# Mutating a nanobody against a bacterial DUF1987 domain-containing protein

The target was a DUF1987 domain-containing protein from bacteria.

Target sequence: MENLFIQGNTDTPTISFDTHKNSFEVSGKIMPEDAAKCFEPMRNWFIDHGKLLKNQTKIVFKLDYINLESCKELLNLLILVEKSILLEGNSIEIDWYVKENNSIVQDTGQDLAELIKIPVNFKKY

Starting nanobody, numbered sequentially rather than by an antibody scheme: QVQLQESGGGLVQPGGSLRLSCAASGSISNLLLMGWYRQPPGKQREWVATIFNDGSTYYADSVKGRFAISRDNAKNTVYLQMNDLKPEDTAVYYCNAYYRKTDSWGQGTQVTVSS

A model of the two together, with the target as the first chain:
């Protein structure tokens, strides 16, 4: 199973999927010029490798900001994960980290939790 | 709440084509997504393709480049065009609709790829 690492910048997230450590994290800001292209590496990674994930794997989101177009792409990504991975009997959970007073990220996480079957665990930092 | 009816399955030779249709009893514009799954003989149901309400499409690796999902909102119908069919594509194909954490399924249509 191949790792995925993409170093983010001021507008794009850092993506760190380390299969040896069983650590899967997306962090930073998600406000790219092309949201679909920004999410493409993660979509391809989950299509190629998602059904090989261990049970109770957690995907960690530590976001400072996410814009509306990226929220749509994230929702589509997570639904794709449901459709392509959870049918294999594997369980995946989301740890959604929210910095104090970050209402945009908090509201996004709550909206996602209402729309997807993947459990969303809210964490503060 | 939506009822789904698949059609278009059948027997086809390797390399052939089929188009599956899925008619919905209600408007599909309120559904987050629709898609196709299949269950090969003796295996678990597996994901094939998904089309979201914004028109974006996604495919399992095993069918990418050979299958195309599309929709016609006026007819409340989703299609799966299957080209270059292989024996491993033999399965019961199921239509699926997804809305607010709820899946709806059709009864399935048999596709058999055999010489």
């Amino acid at each position: 199973m191949e790792n995925l690492f993409i170093q983010g910048n001021t507008d794009t997230p850092t993506i760190s999927f380390d299969t040896h450590k069983n650590s899967f994290e997306v962090s930073g800001k998600i406000m790219p010029e092309d949201a679909a292209k920004c999410f493409e590496p993660m979509r391809n990674w989950f299509i190629d490798h998602g059904k090989l994930l261990k049970n109770q794997t957690k995907i960690v989101f530590k976001l400072d900001y996410i814009n509306l177009e990226s929220c749509k792409e994230l929702l589509n990504l997570l639904i794709l994960v449901e459709k392509s991975i959870l049918l294999e009997g594997n369980s995946i959970e989301i740890d959604w980290y929210v910095k104090e007073n970050n209402s945009i990220v908090q509201d996004t996480g709550q909206d996602l939790a209402e729309l997807i079957k993947i459990p969303v665990n809210f964490k503060k930092y | 709440q939506v009822q789904l009816q698949e059609s278009g399955g059948g027997l086809v030779q390797p390399g052939g084509s089929l188009r599956l249709s899925c008619a919905a009893s209600g408007s599909i514009s309120n559904l987050l997504l629709m898609g196709w799954y299949r269950q090969p003989p003796g295996k678990q149901r597996e994901w094939v393709a998904t089309i979201f309400n914004d028109g974006s499409t996604y495919y399992a690796d095993s069918v990418k480049g050979r299958f195309a999902i599309s929709r016609d909102n006026a007819k409340n119908t989703v299609y799966l065009q299957m080209n270059d069919l292989k024996p491993e594509d033999t399965a019961v194909y199921y239509c699926n609709a997804y809305y607010r954490k709820t899946d709806s399924w059709g009864q399935g249509t048999q596709v058999t790829v055999s010489s």

Every structure and outcome described here was predicted by computation, and none was measured.

## The CDR1 edge

The first variant combined L31I and L32M in the binder's CDR1. L31 had no persistent contact with the target, while L32 rested against target I79. The modelled interface improved, and both mutations were carried forward.

I31 still had no steady partner, but M32 now lay against target L75. In CDR3, binder R100 gained a salt bridge to target E114 and contact with target L115. Flexible methionine may have fitted this nonpolar surface more easily, although neither mutation was tested alone.

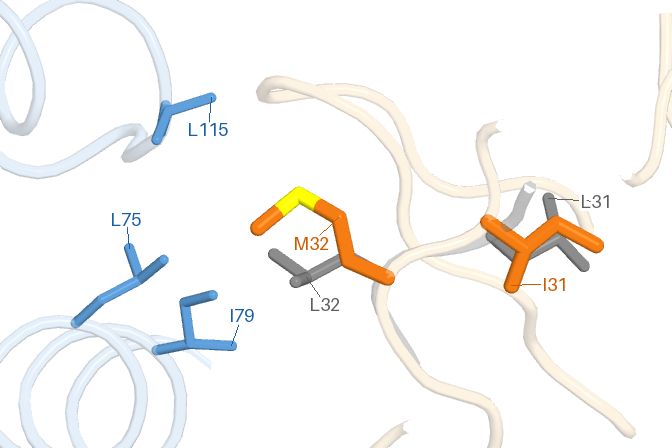
L32M and L31I are shown with target L75, I79 and L115, with old side chains in gray, new ones in orange and target residues in blue. Only one of the repeated predictions is pictured each time, with dashes for its possible hydrogen bonds; a bond that most other predictions lack is treated as absent in the text.

## CDR2 and CDR3 along the target helices

D103Y replaced a CDR3 aspartate that formed salt bridges with target K83, in a helix, and K117, in a loop. It was predicted to be very harmful and was dropped. The binder could no longer be placed reliably, plausibly because a bulky, neutral tyrosine cannot balance two positive lysines.

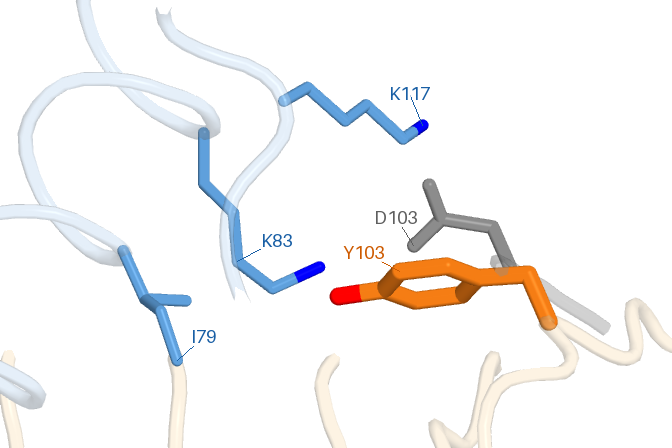
D103Y is overlaid on the earlier design's pose beside target I79, K83 and K117.

T50S and F52Y came together in CDR2, where T50 grazed target K83 and F52 lay against target N76. Compared with the best design so far, the modelled interface deteriorated sharply, and the pair was discarded. No dependable binding position emerged to show whether the lost methyl group or the added hydroxyl mattered more.

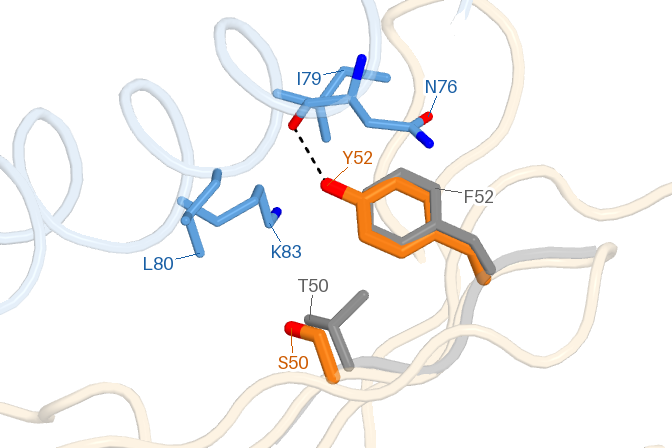
F52Y and T50S appear with target N76, I79, L80 and K83.

F52L changed only the ring that touched target N76. This too was predicted to be very harmful, so phenylalanine stayed. The variant's placement was uncertain, but since leucine is also hydrophobic, the result suggested that the site needed a larger or flatter side chain.

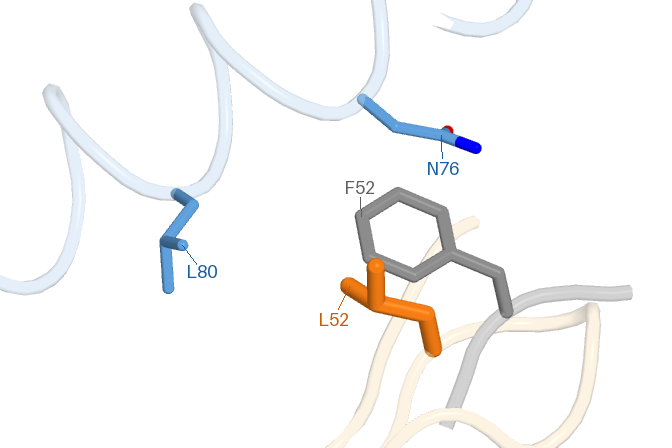
F52L is shown beside target N76 and L80.

Y58Q and Y98Q removed two aromatic rings. Y58, in CDR2, lay against target R43 and L80. Y98, in CDR3, touched target I79 and K83 and hydrogen-bonded to target E82 and the backbone of L115. The modelled interface deteriorated greatly, and neither mutation was kept. No reliable complex was predicted. Glutamine can form hydrogen bonds but lacks tyrosine's broad face, a loss that could have mattered at either site.

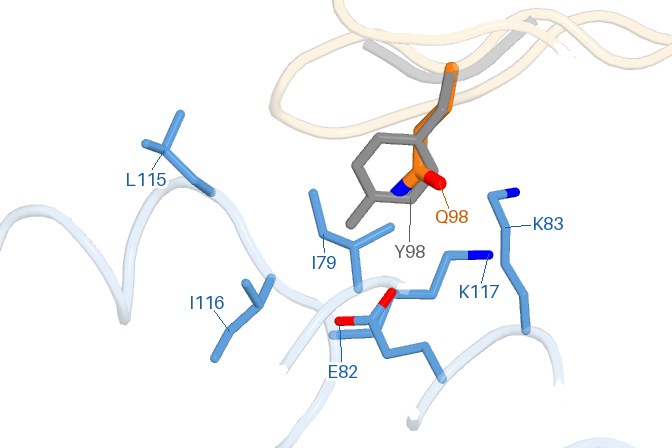
Y98Q is overlaid on the earlier pose among target I79, E82, K83 and L115 to K117.

Another variant paired Y58K with R100Y. The binder's Y58 touched target R43 and L80, while its R100 bridged to target E114 and touched L115. The predicted harm was large, and the variant was set aside. Its contacts could not be established, but lysine may have been repelled by target R43, and tyrosine could not preserve the salt bridge.

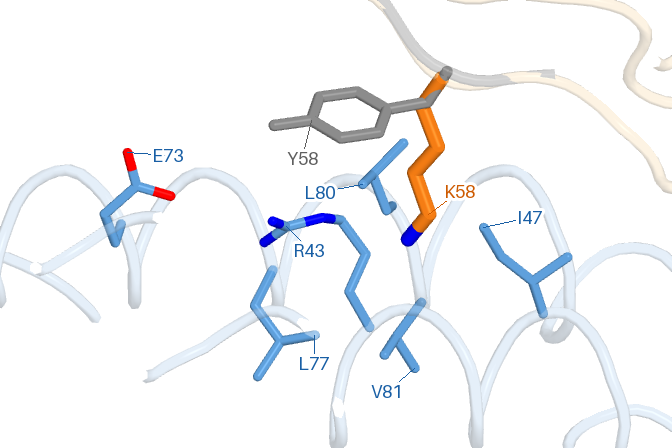
Y58K is overlaid on the earlier pose near target residues including R43, E73 and L80.

D54F replaced a CDR2 aspartate that sat close to the similarly charged target E73. The modelled interface deteriorated severely, so aspartate remained. The binder had no well-defined placement, and the earlier contacts did not explain why removing an apparent repulsion was so costly. Perhaps a large hydrophobic ring suited these polar surroundings poorly.

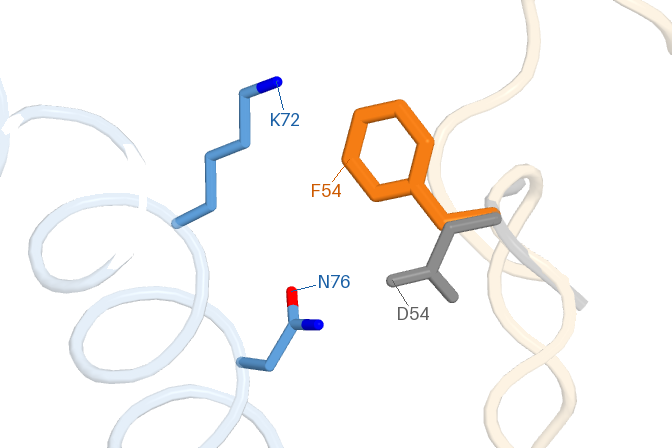
D54F is overlaid on the earlier pose beside target K72 and N76.

F52T, Y98F and K101L were then combined. F52 touched target N76, and Y98 hydrogen-bonded to target E82 and L115. K101, also in CDR3, stretched along target E114, L115 and I116 and hydrogen-bonded to the backbone of A113. The combination was predicted to be very harmful and was rejected. It gave no trustworthy arrangement, and the cause could have been any of the missing groups: the ring at 52, the hydroxyl at 98 or the amino group at 101.

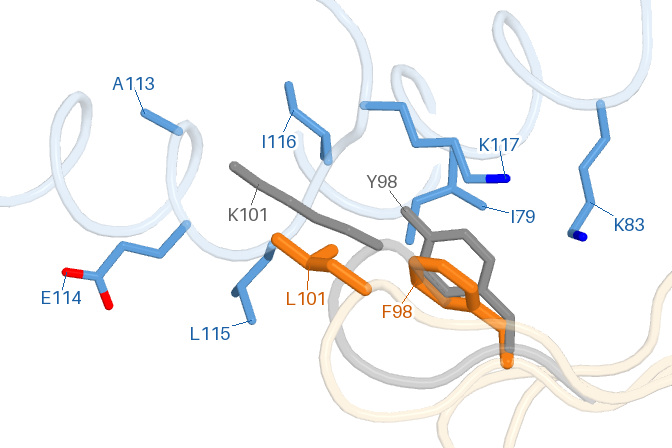
K101L and Y98F are overlaid on the earlier pose with target I79, K83 and A113 to K117.

Y98F was next paired with K101R, again altering the tyrosine bonded to target E82 and L115 and the lysine bonded to target A113. A large deterioration of the modelled interface followed, leaving the best design so far unchanged. Placement was again uncertain. Keeping a positive charge at 101 was not enough, and either the missing hydroxyl or arginine's bulkier tip could have been responsible.

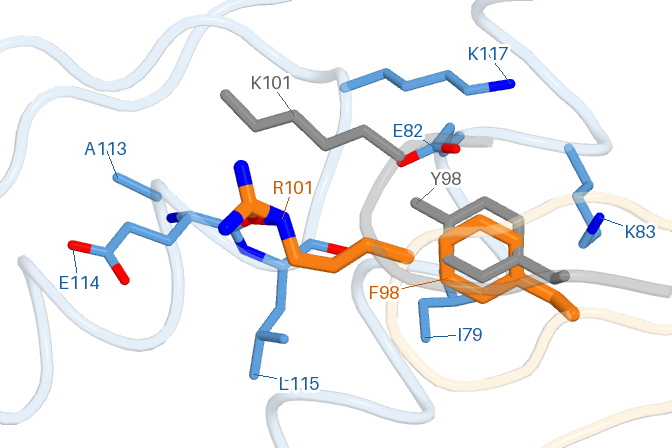
Y98F and K101R appear with target residues including E82, A113, E114 and L115.

F52W enlarged the CDR2 ring that rested on target N76. The modelled interface improved greatly, and this variant became the best design so far.

W52 lay against target K72, L75 and N76 and hydrogen-bonded to N76. Tryptophan offers both a broad face and a ring NH, which probably suited this partly polar stretch of helix. Its neighbours adjusted as well: binder S56 and Y58 gained hydrogen bonds to target K72 and E73, respectively, and framework W47 exchanged contact with target K83 for R43. Binder M32 lost its packing against target L75, as did binder Y37 against target L87.

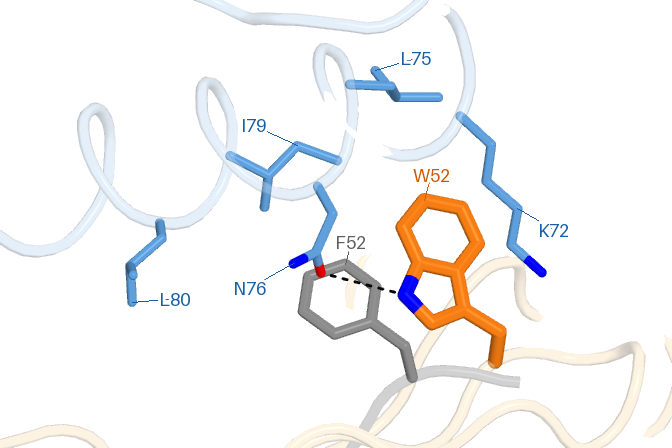
F52W is shown with target K72, L75, N76, I79 and L80.

## Around target K72, N76 and I79

L33I, S56D and Y98F changed one residue in each CDR. L33 touched target I79, S56 hydrogen-bonded to target K72, and Y98 retained its bonds to target E82 and L115. Together the mutations were predicted to be very harmful, and none was retained.

D56 formed a salt bridge with target K72, but I33 only brushed I79. F98 lay against target I79 and L115 without either hydrogen bond. The new charge pair apparently did not offset the looser packing and lost bonds.

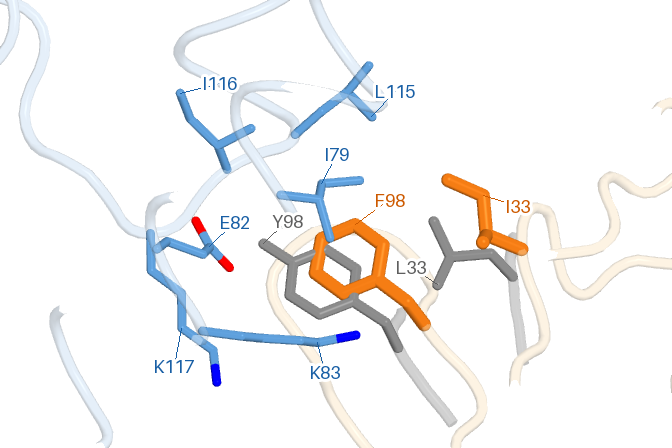
Y98F and L33I appear with target I79, E82, K83 and L115 to K117.

M32I, D54G and D103S also spanned the three loops. By now M32 only grazed target L75, I79 and L115, and D54 formed a salt bridge with target K72. D103 bridged to target K83 and K117, despite lying near the acidic E82. The modelled interface deteriorated sharply, and the variant was dropped. It could not be positioned with confidence, possibly because both carboxylates facing the target lysines were gone.

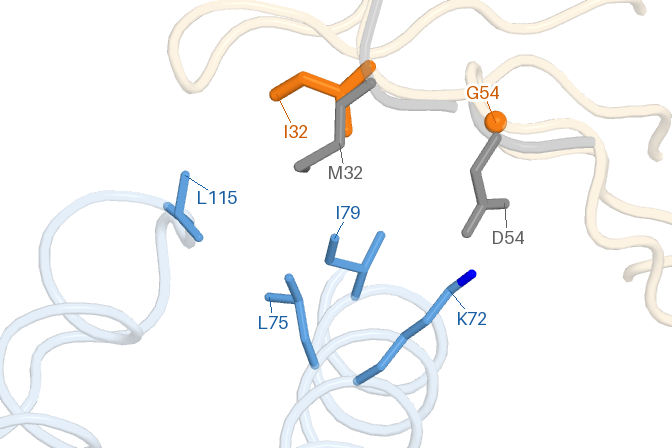
M32I and D54G are overlaid on the earlier pose with target K72, L75, I79 and L115.

Y58I replaced the CDR2 tyrosine that now touched target E73 and N76 and hydrogen-bonded to E73. The mutation was predicted to be harmful, so tyrosine stayed.

I58 touched the same residues but could not make the bond. Binder T50 gained a hydrogen bond to target N76, while W52 lost both its bond and its packing there, and S56 lost its bond to target K72. Tyrosine therefore seemed to support the wider CDR2 network.

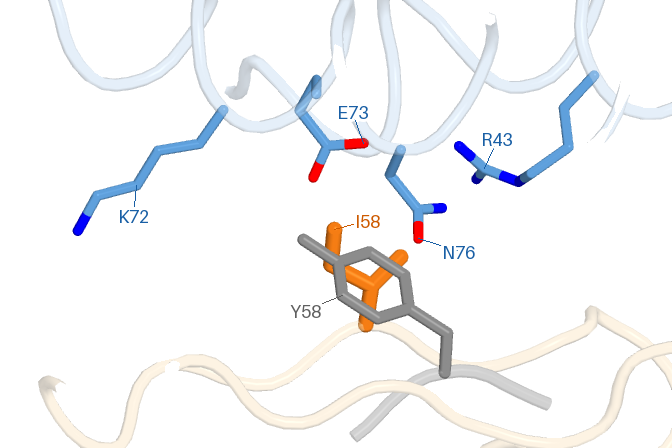
Y58I is shown with target R43, K72, E73 and N76.

L33Y introduced a ring where the CDR1 leucine met target I79. The modelled interface deteriorated, and leucine was kept.

Y33 still touched target I79 and added a hydrogen bond to K83, while binder M32 regained target L75. However, binder W47 lost contact with target R43, and W52 with target K72. Accommodating the larger residue may have shifted both tryptophans.

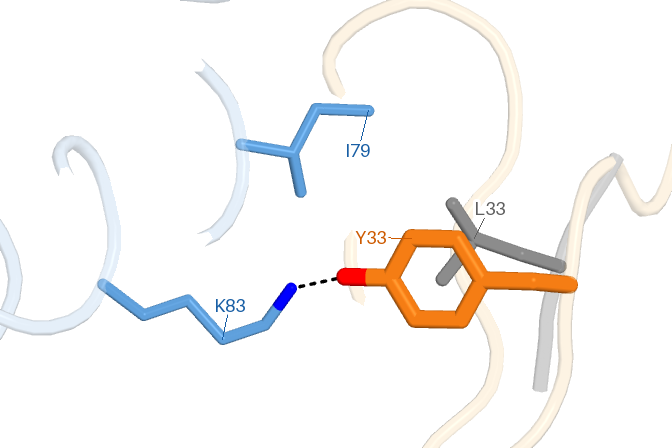
L33Y is shown beside target I79 and K83.

M32L and W52F restored two starting residues, alongside R100K. M32 made only glancing contacts and R100 no longer had a steady partner, whereas W52 engaged target K72, L75 and N76. The predicted effect was very harmful, and the variant was discarded.

L32 skimmed target I79 and K100 touched target L115. F52 met only target N76, without a hydrogen bond, and binder S56 lost its bond to target K72, although binder N96 gained one to target K83. Given the earlier result for F52W alone, losing tryptophan was the likeliest cause.

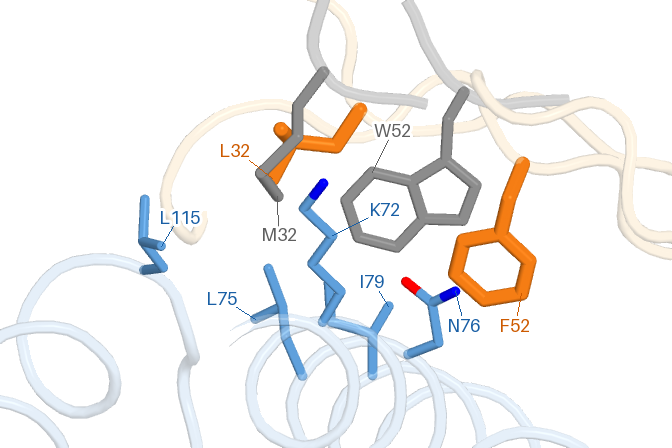
W52F and M32L appear with target K72, L75, N76, I79 and L115.

T50M accompanied Y98F in another variant. T50 lightly touched target N76, while Y98 lay against target I79 and E82 and bonded to E82 and the L115 backbone. The modelled interface deteriorated greatly, and both mutations were left behind.

M50 reached target L80 and K83, but F98 kept only target I79. Among other shifts, framework Q44 lost a hydrogen bond to target E88, and binder W52 lost contact with target K72. Every variant containing Y98F had fared poorly, suggesting that the hydroxyl mattered, although that mutation was never isolated.

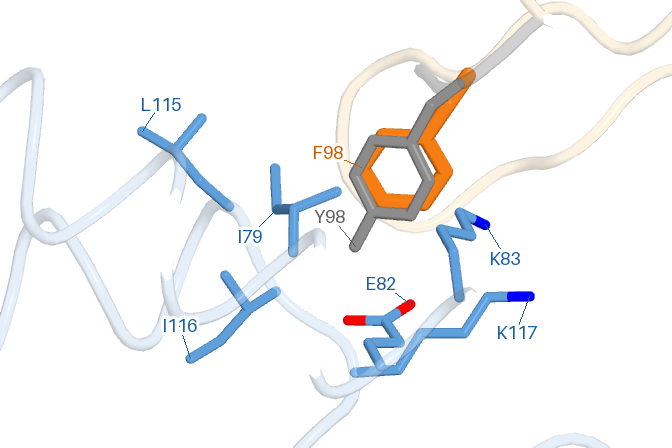
Y98F is shown among target I79, E82, K83 and L115 to K117.

N30S, S56T and Y99S altered CDR1, CDR2 and CDR3, respectively. N30 and Y99 had no lasting target contacts, and S56 hydrogen-bonded to target K72. The combination was predicted to be helpful and was carried forward.

T56 preserved the bond, and neither new serine engaged the target steadily. The contacts did not explain the gain, and no single mutation could be credited.

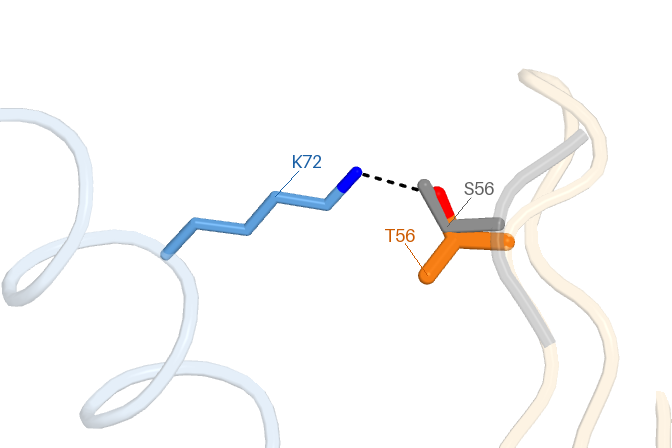
S56T is shown beside target K72.

## The whole interface

That variant was the best overall, carrying N30S, L31I, L32M, F52W, S56T and Y99S. Its interface was confidently predicted and greatly improved over that of the starting design.

Final nanobody: QVQLQESGGGLVQPGGSLRLSCAASGSISSIMLMGWYRQPPGKQREWVATIWNDGTTYYADSVKGRFAISRDNAKNTVYLQMNDLKPEDTAVYYCNAYSRKTDSWGQGTQVTVSS

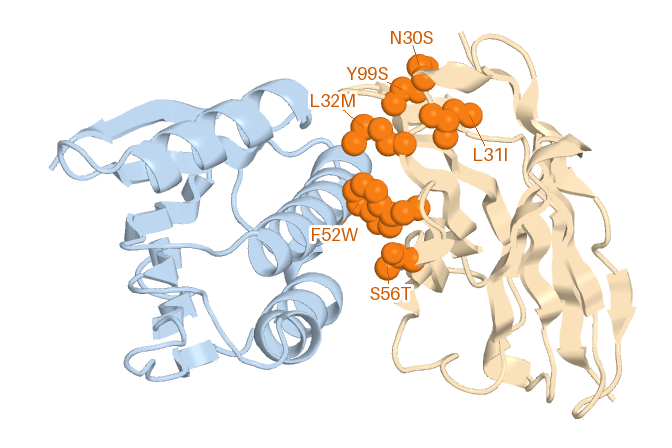
The final complex shows the target in pale blue and the binder in pale orange, with side chains that differ from the start as orange spheres.

In CDR2, the predictions favored tryptophan at 52 against target L75, N76 and I79, supported by tyrosine at 58 bonding to target E73. Aspartate at 54 and a small hydroxyl-bearing residue at 56 suited target K72. In CDR3, the favored design kept tyrosine at 98 for target E82 and the L115 backbone, lysine at 101 along target A113 to I116, and aspartate at 103 for target K83 and K117. Binder L33 covered target I79, and framework Y37, W47 and W105 supplied further packing, though these three were never varied.

The predictions argued against shrinking the aromatic residues at 52 and 58 or placing bulky rings at 33, 54 and 103. Less directly, because the evidence came from combined mutations, they also disfavored removing the hydroxyl at 98 or replacing the lysine at 101.